# Mutations in a minibinder against ADR093Wp

The target was ADR093Wp from Eremothecium.

Target sequence: MKDAVSTGQNDGVSILLLGLAASGKTTLLRQLQLGNVSASTVDGLPVETVAYRNVVLSSWDPSRAVDHAAFASSRHERCKALIFVVDAADRAGIDAARATLHTLLDDCALRARPLLLLANKTDLPDALPDGELCDLLGLAGGLPRPWRLQAVSAARRTGIYPGLEWLTATLESGRSGRPAQFAAARSIGAAVSD

Starting binder: SRVKRMLRKALEELFEEFAIFKEYLPDRVGIHFQIIFLKDAIDEETDGELKADYRKILGILQRAFSALENDAPPEEVERIKDELMERLSQ

All structures and binding outcomes here were computed predictions, not measurements.

1. The first trial gave the binder glutamine in place of Glu23, valine in place of Ile35 and isoleucine in place of Ala41. Predicted affinity fell far below that of the starting design, the initial reference. On helix 2, Ile35 had rested against target Glu172, while Ala41 and the loop residue Glu23 had only grazed the target. No reliable complex emerged to explain the loss.

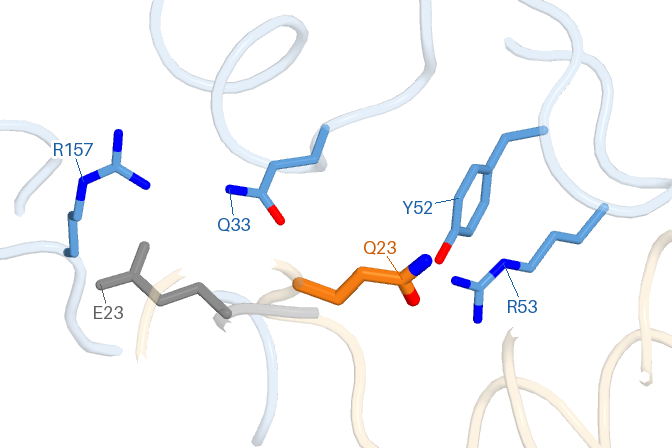
Glutamine (orange) in place of Glu23 (gray), overlaid on the reference pose, with target Arg53 and Arg157 (blue). Dashes in these pictures mark polar contacts in a single prediction; only those that persist from model to model count as bonds in the text.

2. Helix 1 received phenylalanine in place of Leu7, glycine in place of Ala10 and aspartate in place of Glu13. Predicted affinity was much lower, and the binder's placement uncertain. Ala10 had leaned on target Arg53, so glycine may have removed that support and loosened the helix.

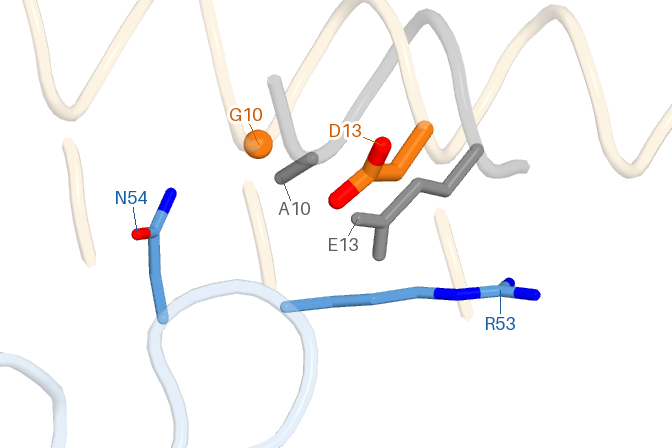
Aspartate and glycine in place of Glu13 and Ala10, overlaid near target Arg53 and Asn54.

3. Isoleucine in place of Phe37, with glutamate in place of both Asp40 and Ala41, lowered predicted affinity sharply. Phe37 had covered target loop residues Asn10, Gly12 and Asn54, and Asp40 had paired with target Lys80. Shape and reach may have mattered, but no dependable pose was found.

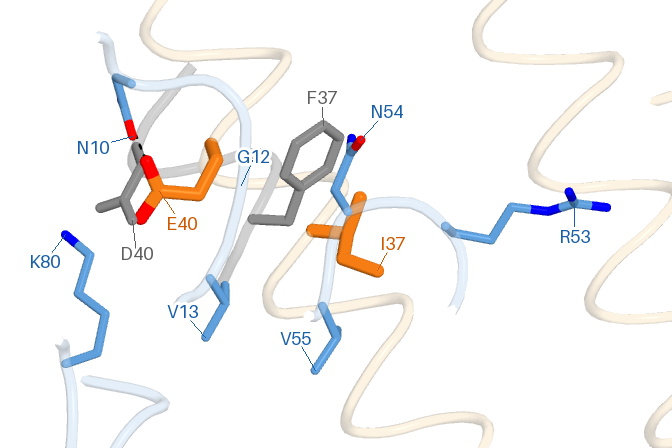
Isoleucine and glutamate in place of Phe37 and Asp40, with target Asn10, Asn54 and Lys80.

4. With lysine in place of Met6, tyrosine in place of His32 and asparagine in place of Ala41, predicted affinity was far lower. Met6 had touched target Asp11, and His32 had hydrogen-bonded to target Thr168. Disturbing either might explain why the variant could not be placed confidently.

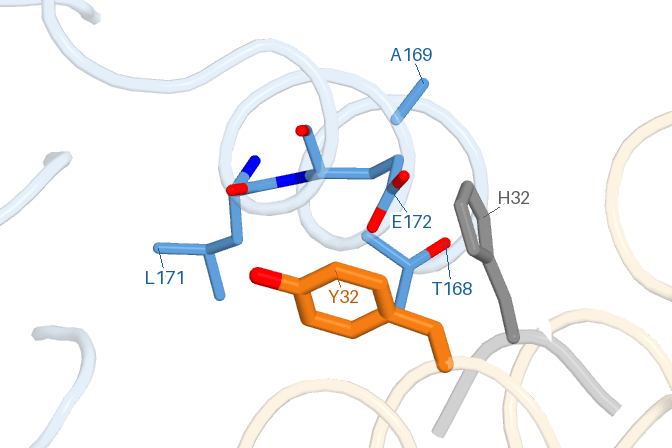
Tyrosine in place of His32, with target Thr168 and Glu172.

5. Asparagine in place of Gln34, arginine in place of Lys39 and glutamate in place of Gln62 gave higher predicted affinity and a new reference. The shorter Asn34 kept the hydrogen bonds to target Asn54 and the Arg53 backbone. Arg39 retained the salt bridge to target Glu172 and also lay against target Arg175, whose like charge was perhaps offset by new bridges from binder Asp40 and Asp43. Glu62, on helix 3, made no lasting contact.

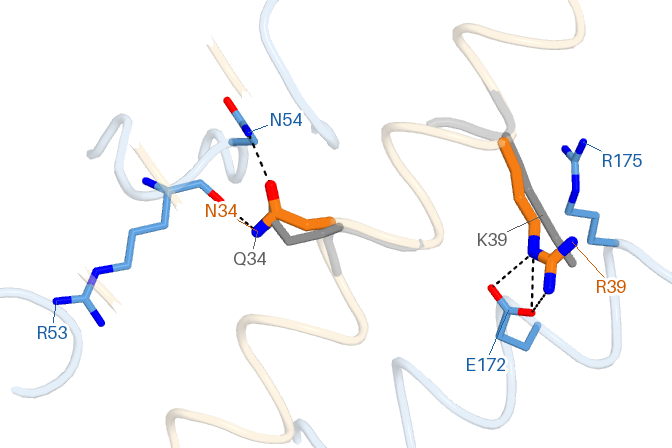
Asparagine and arginine in place of Gln34 and Lys39, with target Arg53, Asn54, Glu172 and Arg175.

6. Next came proline in place of Tyr24, arginine in place of His32 and alanine in place of Ser66. Predicted affinity rose, and this became the reference. Arg32 lost histidine's hydrogen bond but lay along the target helix at Thr168, Ala169 and Glu172. The other two positions were outside the interface, though either could have contributed.

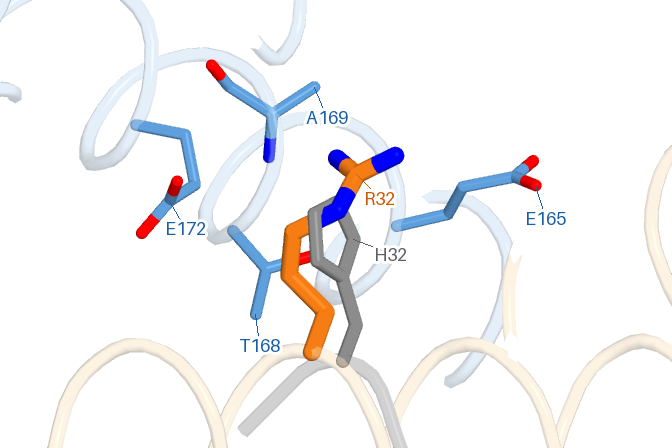
Arginine in place of His32, with target Thr168, Ala169 and Glu172.

7. Asparagine in place of Glu13, alanine in place of Phe33 and leucine in place of Ile35 left predicted affinity much lower, without a trustworthy pose. Phe33 had nestled against target Val13, Ile15, Val55 and Thr168. Alanine was probably too small to cover this largely hydrophobic patch.

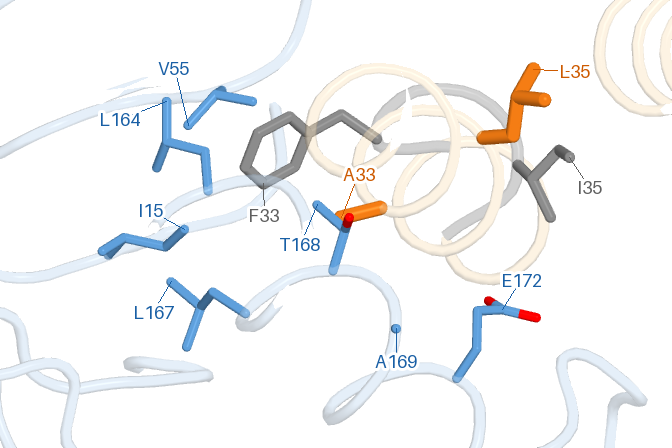
Alanine and leucine in place of Phe33 and Ile35, overlaid near target Ile15, Val55 and Glu172.

8. This trial put phenylalanine in place of Leu14, asparagine in place of Arg32 and tyrosine in place of Ile36. Predicted affinity dropped steeply. Ile36 had fitted among target Val13, Thr168, Leu171 and Glu172, where tyrosine may have been too bulky, although the complex was too uncertain to tell.

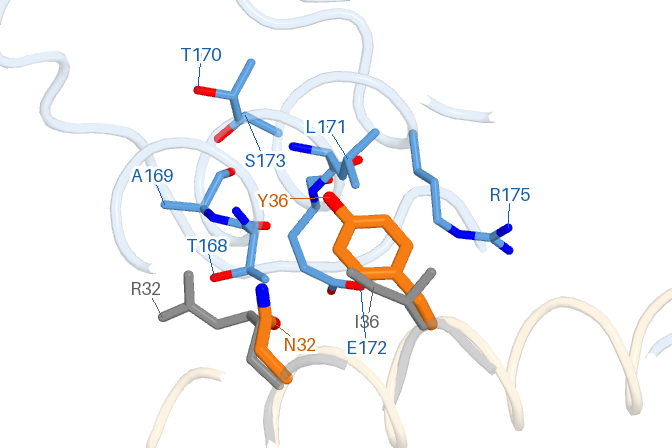
Tyrosine and asparagine in place of Ile36 and Arg32, overlaid near target Thr168, Leu171 and Glu172.

9. Glutamine in place of Glu13, isoleucine in place of Arg32 and asparagine in place of Asp40 produced far lower predicted affinity and no credible pose. Asp40 had bridged target Lys80 and Arg175, a pairing of charges that a neutral amide could not reproduce. Branched isoleucine may also have fitted poorly where arginine had lain.

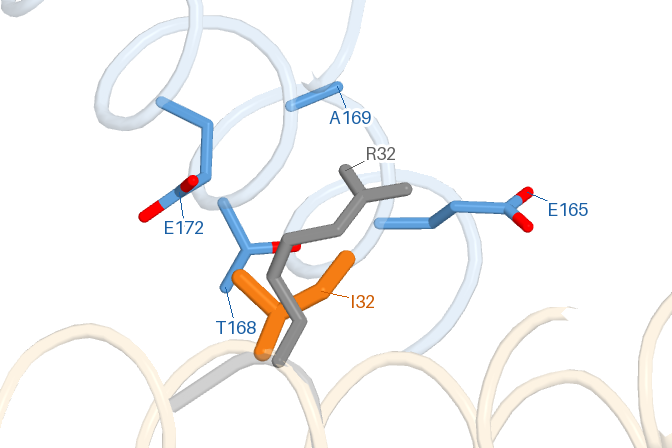
Isoleucine in place of Arg32, overlaid near target Thr168 and Glu172.

10. With alanine in place of Arg8, asparagine in place of Phe21 and alanine in place of Asp27, predicted affinity was far higher, and all three entered the reference. None of these positions steadily touched the target before or after, so contacts did not explain the gain. An effect on the binder's own fold was one possibility.

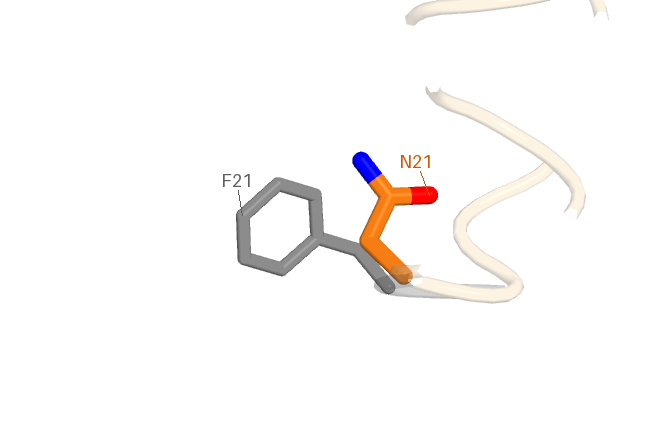
Asparagine in place of Phe21, with no target residue near enough to draw.

11. Helix 2 took glutamate in place of Ile36, tyrosine in place of Ala41 and lysine in place of Glu44. Much lower predicted affinity followed. Glu36 gained a salt bridge to target Arg175 but lost contact with target Thr168, Leu171 and Glu172, and the binder's Phe33 and Phe37 also lost some packing. A charge seemed a poor exchange for hydrophobic fit.

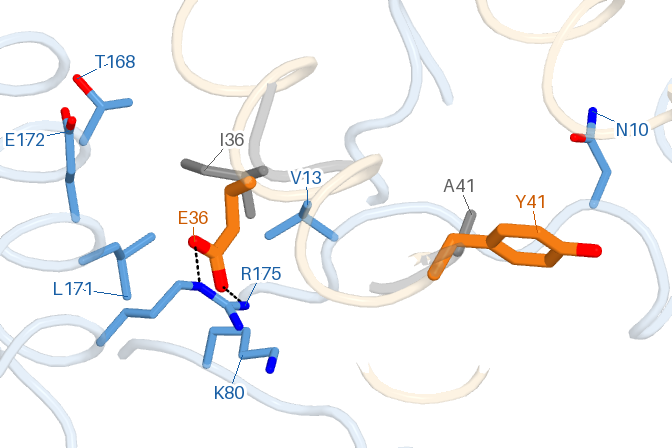
Glutamate and tyrosine in place of Ile36 and Ala41, with target Asn10, Val13 and Arg175.

12. Aspartate in place of Leu14, threonine in place of Arg28 and tyrosine in place of Asp43 lowered predicted affinity greatly. Asp14 formed a salt bridge with target Arg53, but the bridges to target Glu165 and Arg175 disappeared. The new pair apparently could not make up for the losses.

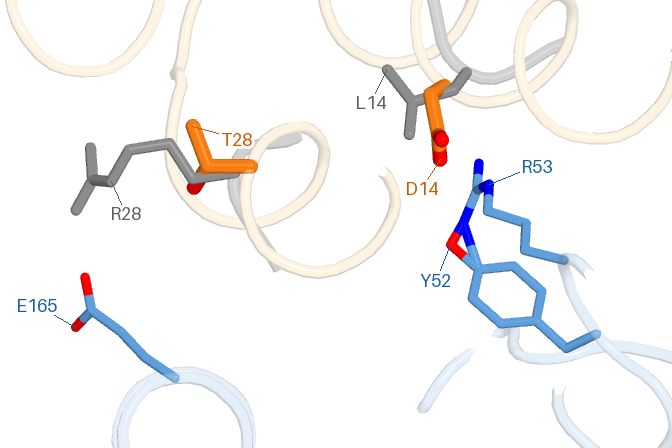
Aspartate and threonine in place of Leu14 and Arg28, with target Arg53 and Glu165.

13. Methionine in place of Arg2, with asparagine in place of both Pro26 and Asp43, left predicted affinity essentially unchanged, and the reference stood. Asn26 still met target Tyr161. Arg2's links to target Asn10 and Asp11 vanished, as did Asp43's bridge to target Arg175, suggesting that these were dispensable.

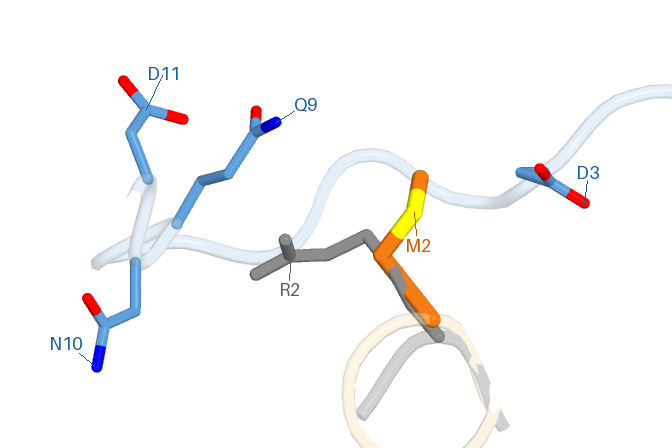
Methionine in place of Arg2, with target Asn10 and Asp11.

14. The binder then received valine in place of Leu7, histidine in place of Leu14 and phenylalanine in place of Leu25. Predicted affinity came out far lower. Val7 still brushed target Asn54, His14 added a hydrogen bond to target Arg53, and Phe25 kept leucine's contacts with target Tyr161, Pro162 and Glu165. The contacts offered no clear reason for the drop.

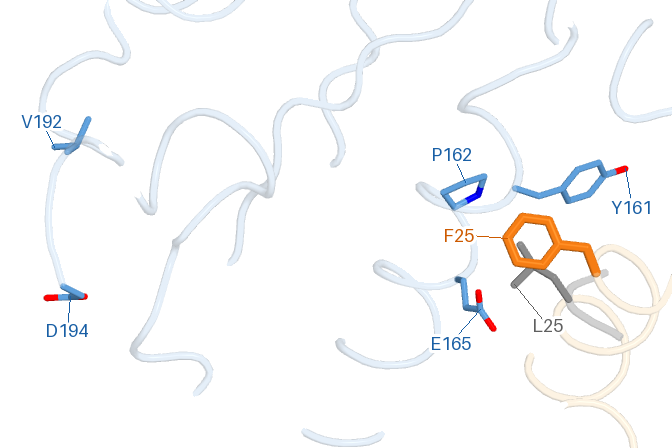
Phenylalanine in place of Leu25, with target Tyr161, Pro162 and Glu165.

15. Tyrosine in place of Arg32, glycine in place of Asp40 and aspartate in place of Glu44 sent predicted affinity much lower. Tyr32 touched the same residues as arginine had, whereas Gly40 gave up the bridges to target Lys80 and Arg175. Glycine, which also tends to weaken helices, was the likelier cause.

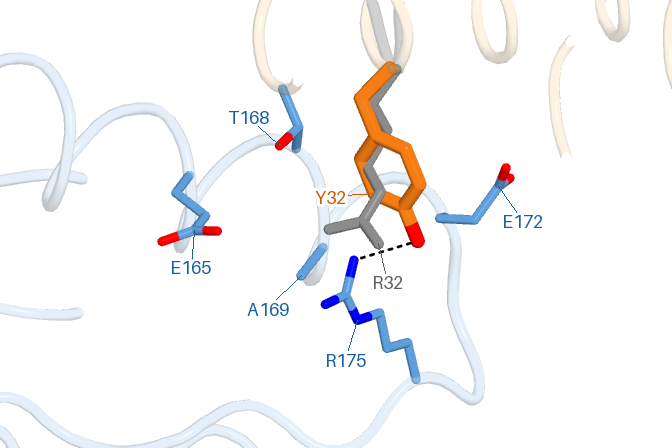
Tyrosine in place of Arg32, with target Thr168, Ala169 and Glu172.

16. Aspartate in place of Ala27, glutamine in place of Asn34 and lysine in place of Arg39 restored three starting residues. Predicted affinity was lower. Gln34 kept the same hydrogen bonds, but Lys39 held only the backbone of target Glu172, whose salt bridge passed to binder Arg32. Losing Arg39's packing may have hurt, as may the approach of binder Glu62 to that same acidic residue.

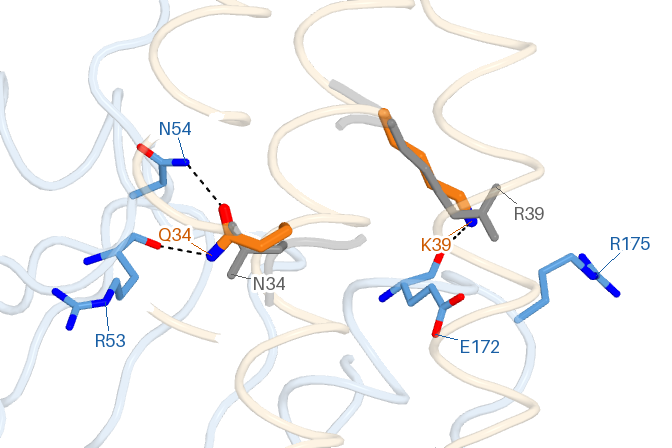
Glutamine and lysine in place of Asn34 and Arg39, with target Arg53, Asn54, Glu172 and Arg175.

The best design came from trial 10 and carried the mutations of trials 5, 6 and 10. Its modelled interface was confident, and its predicted affinity was far higher than at the start.

Final binder: SRVKRMLAKALEELFEEFAINKEPLPARVGIRFNIIFLRDAIDEETDGELKADYRKILGILERAFAALENDAPPEEVERIKDELMERLSQ

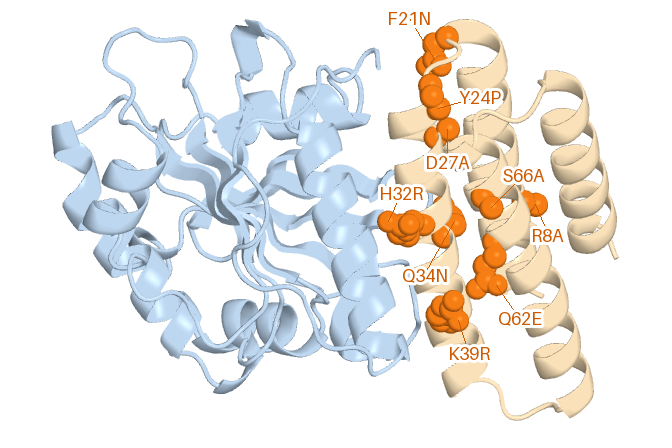
The final complex, with the target pale blue, the binder pale orange and mutated side chains as orange spheres.

Because mutations always came in threes, preferences at single positions remained inferences. The predictions favored a hydrophobic center on binder helix 2: aromatic Phe33 against target Val13, Ile15 and Val55, aliphatic Ile36 beside target Leu171, and aromatic Phe37 over the target's loops. Binder Leu25 and Val29 extended this surface to target Tyr161.

Around that center, they favored aspartate at binder position 40 for target Lys80 and Arg175, arginines at 28, 32 and 39 along the target helix bearing Glu165 and Glu172, and a hydrogen-bonding amide at 34. On helix 1, Ala10, Leu14 and Glu17 met target Arg53 with nonpolar packing and an opposite charge. Positions away from the interface mattered too.

The predictions disfavored designs that shrank Phe33 or Phe37, put bulk or charge at position 36, replaced Leu14 or Asp40, or introduced glycine into the contacting helices. An added salt bridge or hydrogen bond was no guarantee of higher predicted affinity.